The target was an Hpt domain-containing protein from Ramlibacter.

Target sequence (residues cited without a prefix): MTQLPPVVPGLDIERGLRQCGGRTPLYQALLRLYLQHSGGFGAELRGALARGDRAAAARMAHTLKGSSAQVGATRIEQLAAELESALRGQARVDDTLAQLAQLEPALSALLAALAPHLAPD

Starting antibody Fv (heavy chain H:, light chain L:, each numbered sequentially): VH: QVQLQQSGGGLVQPGGSMKIFCAASGFKIRDALADWVRQSPEKGLEWVAEISPAIVPEETYYAESVKGRFTITRDDSKSRMSLQMNSLRAEDTGIYYCSGFFDLRTYWGQGTTVTVSS VL: DIQLTQTPLSLPVSLGDQASISCRSSQSSPNPYVSKFFHWYLQKPGQSPKLLIYKVSNRESGVPDRFSGSGSGTDFTLKISSVEAEDLGVYFCSQEQDGITFGGGTKLEIK

Predicted structure:
Amino acid sequence: MTQLPPVVPGLDIERGLRQCGGRTPLYQALLRLYLQHSGGFGAELRGALARGDRAAAARMAHTLKGSSAQVGATRIEQLAAELESALRGQARVDDTLAQLAQLEPALSALLAALAPHLAPD
Amino acid sequence: QVQLQQSGGGLVQPGGSMKIFCAASGFKIRDALADWVRQSPEKGLEWVAEISPAIVPEETYYAESVKGRFTITRDDSKSRMSLQMNSLRAEDTGIYYCSGFFDLRTYWGQGTTVTVSS
Amino acid sequence: DIQLTQTPLSLPVSLGDQASISCRSSQSSPNPYVSKFFHWYLQKPGQSPKLLIYKVSNRESGVPDRFSGSGSGTDFTLKISSVEAEDLGVYFCSQEQDGITFGGGTKLEIK
Repeated sequence: MTQLPPVVPGLDIERGLRQCGGRTPLYQALLRLYLQHSGGFGAELRGALARGDRAAAARMAHTLKGSSAQVGATRIEQLAAELESALRGQARVDDTLAQLAQLEPALSALLAALAPHLAPD
Repeated sequence: QVQLQQSGGGLVQPGGSMKIFCAASGFKIRDALADWVRQSPEKGLEWVAEISPAIVPEETYYAESVKGRFTITRDDSKSRMSLQMNSLRAEDTGIYYCSGFFDLRTYWGQGTTVTVSS
Repeated sequence: DIQLTQTPLSLPVSLGDQASISCRSSQSSPNPYVSKFFHWYLQKPGQSPKLLIYKVSNRESGVPDRFSGSGSGTDFTLKISSVEAEDLGVYFCSQEQDGITFGGGTKLEIK
């Protein structure tokens, strides 16, 4: 893809570009990385919780929070931040899985909206 | 305290080479979108080169006037970027500023004078 | 390349005056997502440029509200509502809409 779509639900493109200093190629590279690396988040987080590794789960949520902030995925950023906080605290596994159940559909919808515009090299 | 500190520069003959440096403190240069901008009485402010932040695969960009002669690089262990300048010409004379864009703010170094003269 | 033409080149003022500096680009941005990526800098003698206004009208942190920016398309303006001594220096516009270029500068100086 050589051009960003005019609107992507769940993506604040102006904020993402501002954070990239207005450099469209940089922003497109970040969006491609985001699409490539975020799709497995739910399965990976559940795997970490199933083996009792809350520290790994918290690191995964932290990474998604940071990458979402960078690209302007503000809803995902918020949900990932809440999930990270719960995982580093004493929240029950059931409560963290409920938070994940809110996050996953929002993330999936965003990635599905992005994919047609970020064709592989 | 966030700061960009420049070093290097000075007098060099036409055709010569020189390397100038920009060190970040208070943030990591690898996290910034980093640029070189030069200033001369004849041309004013002129963008020279840019290096992408490390969150993406490294990309470098150059003004046409310096492409093929100048190379921007980054040394993350020293939180420092460099501009290698080869085949220098009189028109490359000026004050060279580094600039970094990080956390929605733009930072500038103090400037380094490069003089290309016989 | 987008060329930026600043006017005036020199702007003599008395302290307390309103000042207005214009910058005109040779063409509108070809990329709609960056059409507002137009900025103003102040350079005081012996110092590096400092960002004043970003994205047409947003003041950088610490910039007084007597500075305002406006414009669209190819025409942009920086205004200072009441000039103070610390405002003296050279003002540059810049664009990041297509490459990176700067205006030639406007020297704000005392009459």

All structures and binding outcomes here were predicted by a model, and none was measured.

Trial 1 made L:K55R and L:Q97H in the starting design, and predicted binding moved upward. L:Q97 in CDR-L3 had no steady contact, whereas the histidine packed on M1 and formed a backbone-to-backbone hydrogen bond with T24. In CDR-L2, L:R55 lay against R18 as the lysine had, despite the like charge, and a salt bridge appeared between L:K36 and E14. The added contacts may explain the gain, though neither substitution was tested alone. This design became the template, the basis for further substitutions.

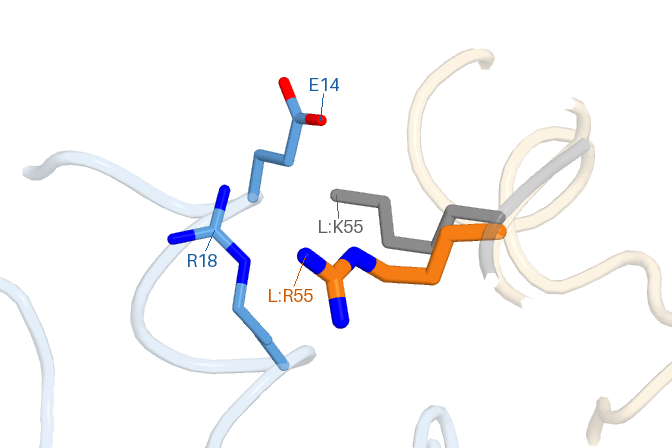
L:K55R near E14 and R18, with the old side chain gray, the new one orange and target residues blue. In every panel, a dashed line is a polar contact in that particular model; only those that persist from model to model count as bonds in the text.

Given H:F101I and L:S29Y in trial 2, the model expected greatly diminished binding. H:F101 in CDR-H3 had packed on C20 and G21, where a target helix ends, but isoleucine only grazed that area. L:S29 and its replacement both lacked steady contacts, so the missing flat ring seemed the likelier cause.

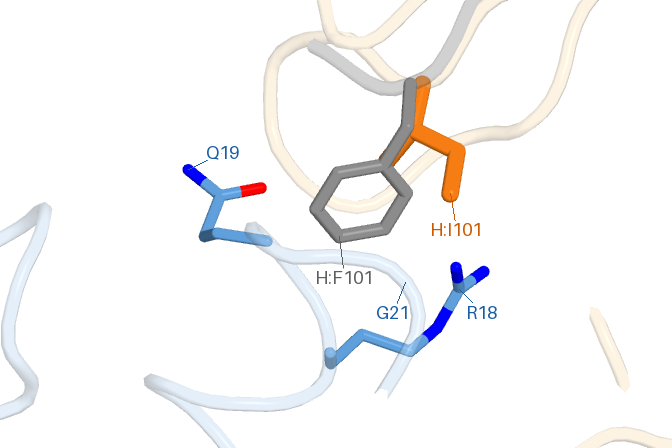
H:F101I with R18, Q19 and G21, the old binder laid onto the new pose.

Trial 3 put H:V56M and L:N31T on the binder, and predicted binding was far below the template's. H:V56 in CDR-H2 had sat against the hydrophobic helix face of L26, A29, L30 and L33, while L:N31 had only brushed L4 and I13. The variant could not be placed reliably, so its contacts offered no explanation.

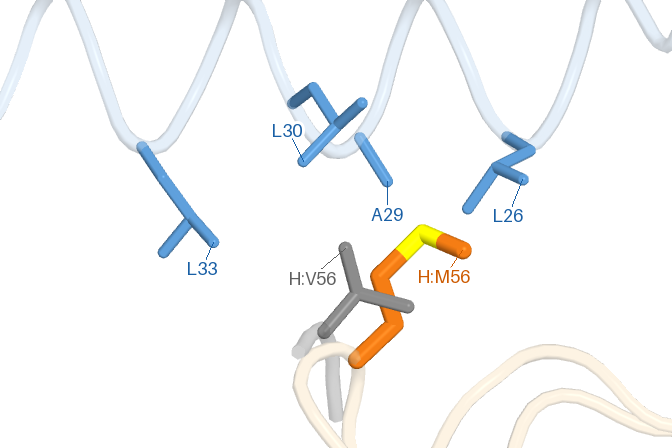
H:V56M with L26, A29, L30 and L33, the variant laid onto the earlier design's pose.

In trial 4, the call for H:V56W with L:V34S was a large drop in predicted binding. Tryptophan kept L26 and L30 and reached Q70, but gave up A29 and L33, and neighboring H:I55 lost L30. The ring may have been too bulky for a patch that suited valine. Serine also lost the faint contacts of L:V34 with L17 and T24.

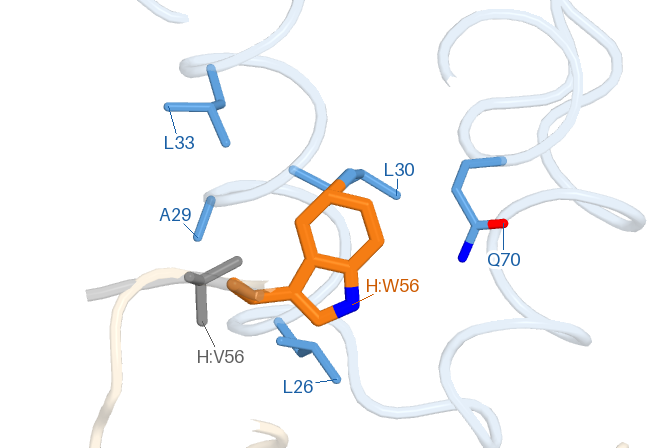
H:V56W among L26, A29, L30, L33 and Q70.

Per the model, binding after L:G99Y and L:I100S in trial 5 rose above the template's. In CDR-L3, L:I100 had packed on R23, and serine hydrogen-bonded to it instead. A small hydroxyl plausibly suited this loop arginine, which had salt bridges to H:D35, H:E50 and L:E96 in the starting design. L:Y99, like the glycine, hardly touched R23, and its share was unclear. Both substitutions entered the template.

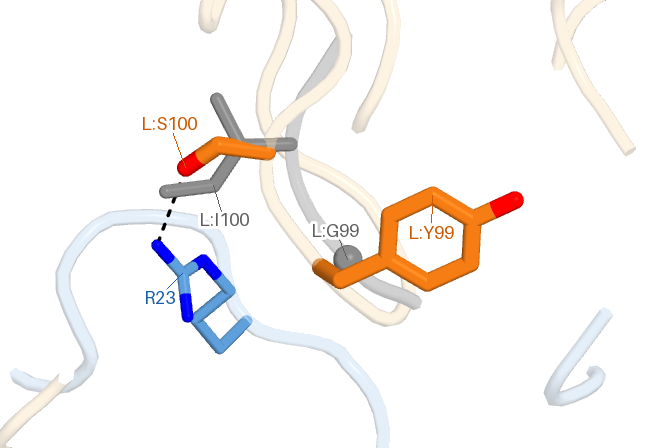
L:I100S and L:G99Y beside R23.

With H:I55H and L:Y99T in trial 6, expected binding was diminished. Histidine traded the packing of H:I55 on L30 for a hydrogen bond to Q70, and H:V56 lost A29. L:T99 stayed as marginal to R23 as the tyrosine. The polar contact apparently did not repay the lost hydrophobic packing.

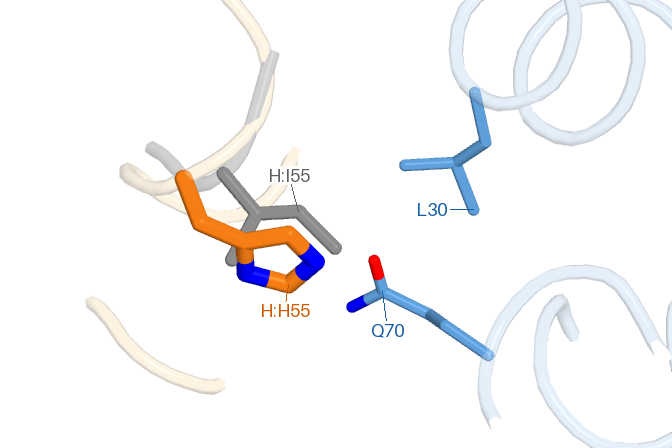
H:I55H near L30 and Q70.

Trial 7 combined H:I55M, L:F37H and L:S100W, and modelled binding was about flat. Methionine preserved the packing on L30. Histidine retained the contacts of L:F37 with L17, R18 and G22, though not G21. Tryptophan packed on R23 in place of serine's hydrogen bond, suggesting that this bond was dispensable, at least in this combination. The template stayed as it was.

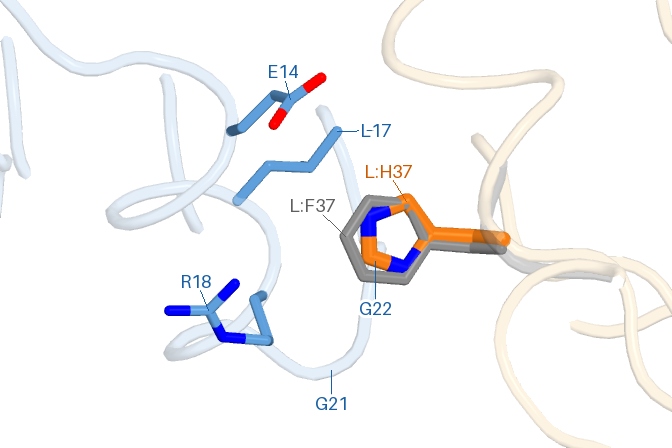
L:F37H with E14, L17, R18, G21 and G22.

For H:P53L and L:Y33R in trial 8, the prediction was weaker binding. Leucine packed on L26 as proline had, but H:V56 lost L26 and L33, perhaps because the proline had helped shape CDR-H2. In CDR-L1, arginine kept I13, lost tyrosine's packing on E14, and hydrogen-bonded to the backbone of P5 rather than P6. It formed no salt bridge with E14.

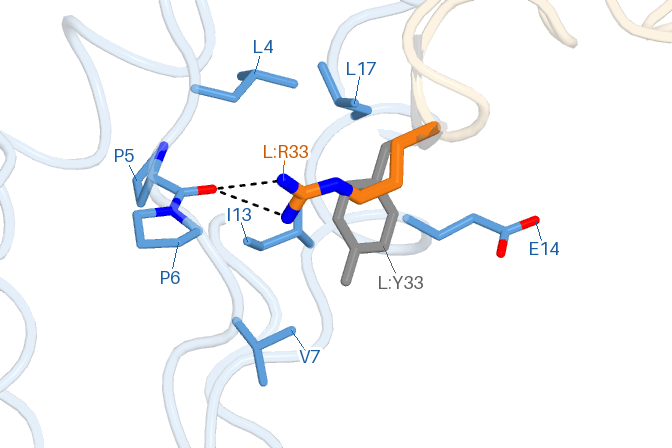
L:Y33R near P5, P6, I13 and E14.

After H:E59R, L:Y33T and L:V34Y in trial 9, computed binding moved upward. L:V34 had only skimmed the target, but tyrosine packed on Q3, I13, L17 and T24 and hydrogen-bonded to the backbone of L4. L:T33 kept I13 and E14 while giving up the bond to P6. L:S29 gained a hydrogen bond to Q3, and L:N31 gained bonds to the backbone of L4 and P5, although light-chain contacts with M1 and T2 were lost.

Moving the ring along by one position seemed to seat CDR-L1 better against the target's N-terminal segment. H:R59 may also have helped: where glutamate had no steady contact, it formed a salt bridge with D121, albeit close to the positive R32. All three substitutions were carried into the template.

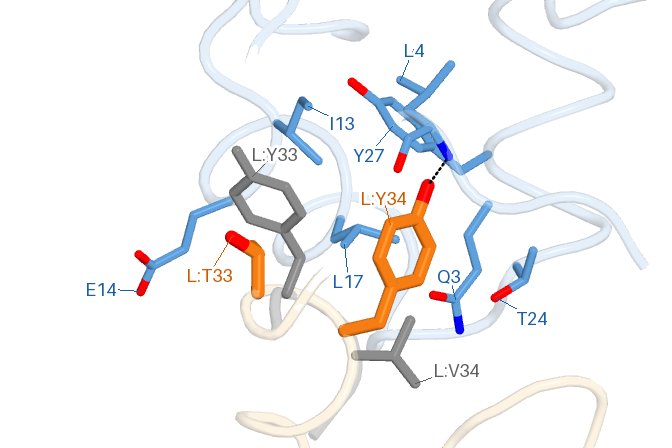
L:V34Y and L:Y33T with Q3, L4, I13, E14, L17 and T24.

Given H:V56T and H:F101M in trial 10, the model expected much weaker binding. Threonine, close to valine in size but polar, held L30 and L33 while losing L26 and A29. Methionine kept C20 and G21 but lost the phenylalanine's contact with Q19. The hydrogen bonds of L:S29 and L:N31 also vanished, suggesting a disturbance across the interface.

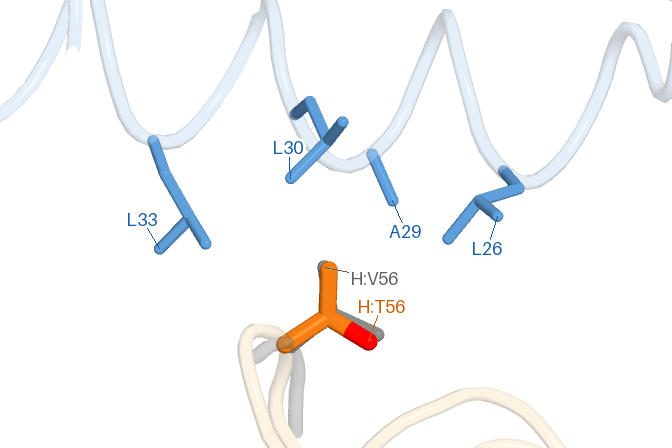
H:V56T against L26, A29, L30 and L33.

Trial 11 introduced L:S29L and L:D98I, with predicted binding down against the template. Leucine could not replace serine's hydrogen bond to Q3 and found no steady contact, and L:N31 stopped packing on P5. Isoleucine packed on P25 just as aspartate had, so a looser hold on the N-terminal segment was the more apparent cost.

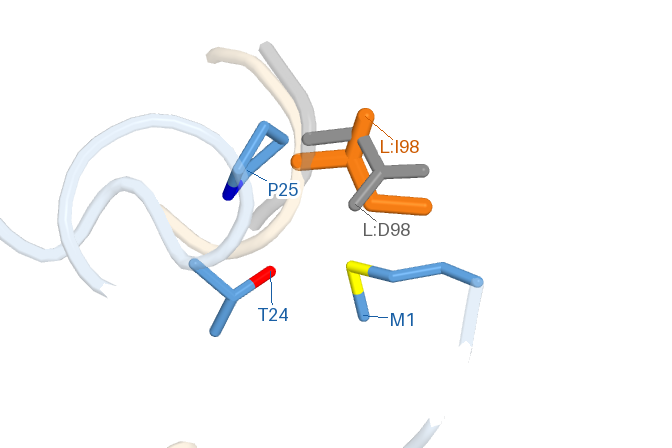
L:D98I near M1, T24 and P25.

The model's call for H:R59M, L:P30I and L:T33E in trial 12 was roughly unchanged binding. Methionine exchanged the D121 salt bridge and the proximity to R32 for packing on L26 and A29. L:I30, like proline, only grazed Q3 and P6. Glutamate lost threonine's packing on I13 and E14 and put a negative charge near E14. Gains and losses may have cancelled, and the template was retained.

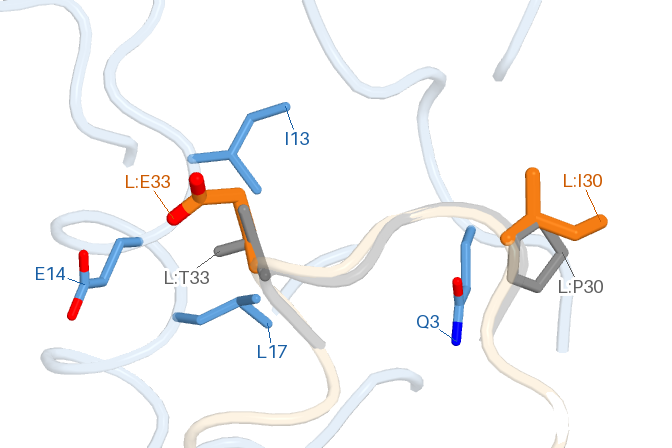
L:T33E and L:P30I with Q3, I13, E14 and L17.

With H:L104T, L:Y34F and L:D98H in trial 13, modelled binding moved sharply downward. In the template, H:L104 had packed on Q19, L:D98 had packed on P25, and L:Y34 had hydrogen-bonded to the L4 backbone. Phenylalanine removed the hydroxyl, but no dependable pose emerged to show which change mattered.

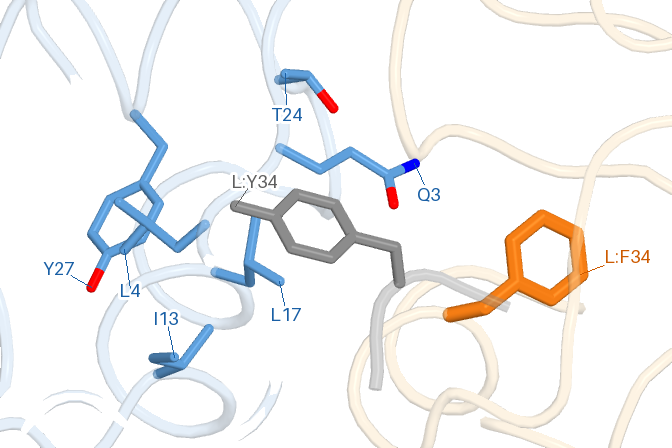
L:Y34F with Q3, L4, I13, L17 and T24, the variant laid onto the earlier design's pose.

Given H:I55T and L:T33N in trial 14, the model expected reduced binding. The smaller, polar H:T55 made only glancing contact with L30, again pointing to a preference for hydrophobic packing there. Asparagine kept I13 and bonded to the P6 backbone but lost E14, while L:S29 and L:Y34 both let go of Q3.

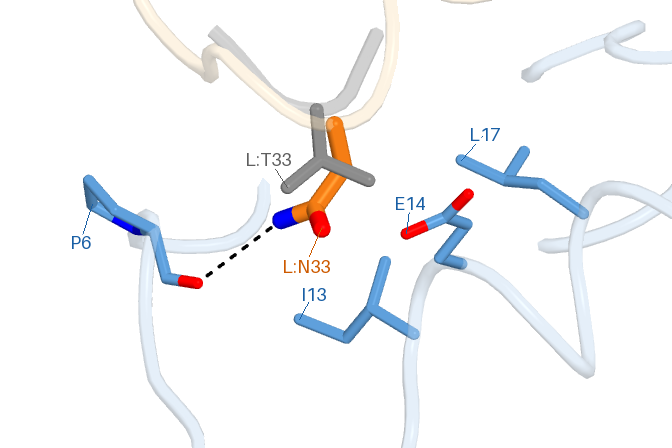
L:T33N near P6, I13, E14 and L17.

Trial 15 placed H:I55V and L:P30L on the binder, and predicted binding was about level with the template's. Valine still packed on L30, unlike the similarly sized threonine. Leucine reached M1, where proline had only brushed Q3 and P6. L:N31 lost P5 but gained a hydrogen bond to Q3, an apparently even exchange. Neither substitution was kept.

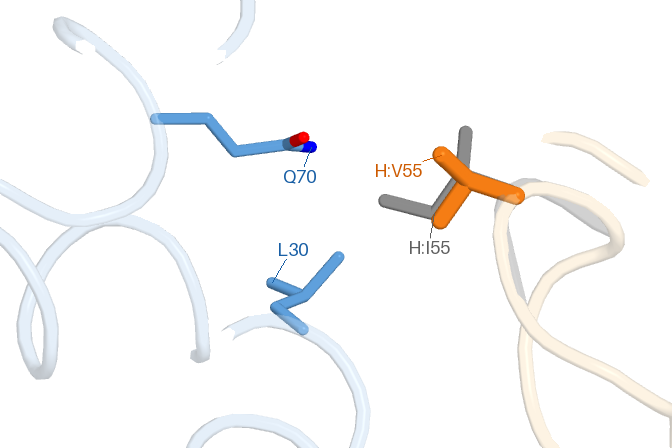
H:I55V beside L30 and Q70.

In trial 16, the call for H:R59E, L:T33Y and L:E96N was a fall in predicted binding. The first two restored starting residues: H:E59 lost D121, and L:Y33 regained its bond to P6, while L:S29 and L:N31 lost their bonds to Q3 and L4. L:N96 bonded to the G21 backbone but could not keep glutamate's salt bridge with R23, and H:D35 lost its bridge too. Poorer charge pairing around R23 was a plausible cause, though the reversions may have contributed.

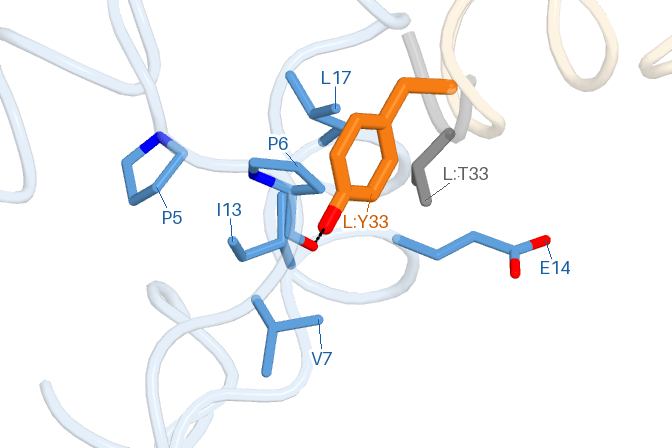
L:T33Y with P5, P6, I13, E14 and L17.

Per the model, binding after H:F101I, L:Y34F and L:Y99S in trial 17 dropped far below the template's. Isoleucine kept Q19 but lost C20 and G21. Phenylalanine still packed on I13 and L17 but lost Q3, T24 and the hydrogen bond to L4. L:S99 gained a backbone hydrogen bond to R23, which tyrosine had only grazed, while H:L33 lost R23 and L26 and H:I55 lost L30. The result echoed the earlier variants containing H:F101I or L:Y34F, without isolating either.

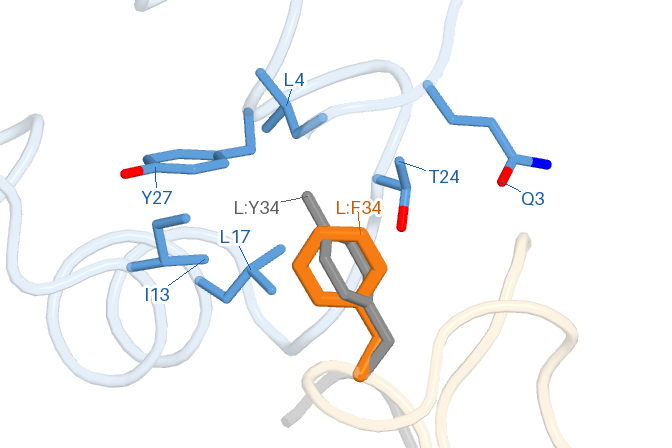
L:Y34F among Q3, L4, I13, L17 and T24.

The best design overall came from trial 9 and carried H:E59R, L:Y33T, L:V34Y, L:K55R, L:Q97H, L:G99Y and L:I100S. Its interface was modelled with confidence, and its predicted binding was far better than the starting design's.

Final sequence: VH: QVQLQQSGGGLVQPGGSMKIFCAASGFKIRDALADWVRQSPEKGLEWVAEISPAIVPERTYYAESVKGRFTITRDDSKSRMSLQMNSLRAEDTGIYYCSGFFDLRTYWGQGTTVTVSS VL: DIQLTQTPLSLPVSLGDQASISCRSSQSSPNPTYSKFFHWYLQKPGQSPKLLIYRVSNRESGVPDRFSGSGSGTDFTLKISSVEAEDLGVYFCSQEHDYSTFGGGTKLEIK

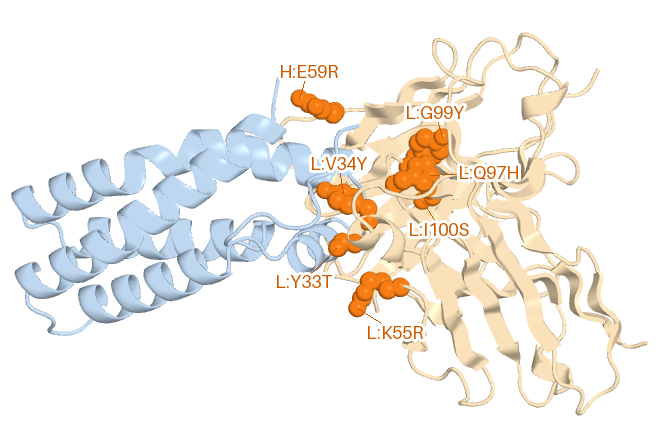
The final complex, with the target pale blue, the binder pale orange and side chains that differ from the start as orange spheres.

Because substitutions always came in groups, the preferences at single positions remained inferences. On the helix face from L26 to L33, the predictions favored compact hydrophobic side chains: proline at H:53, valine at H:56, and isoleucine, valine or methionine at H:55. Around R23 they favored the acidic set of H:D35, H:E50 and L:E96, with serine or tryptophan tolerated at L:100. The stretch from L17 to G22 appeared to suit rings, namely phenylalanine at H:101 and phenylalanine or histidine at L:37. Along the N-terminal segment, they favored tyrosine at L:34, supported by the hydrogen-bonding L:S29 and L:N31 and a small neighbor such as L:T33. L:30 and H:59 seemed more permissive.

The predictions argued against longer, bulkier or polar replacements for H:V56, polar residues at H:55, and aliphatic replacements for H:F101. They also disfavored removing the hydroxyl of L:Y34 or the charge of L:E96. Above all, they favored keeping existing hydrophobic packing and salt bridges over trading them for a lone new hydrogen bond.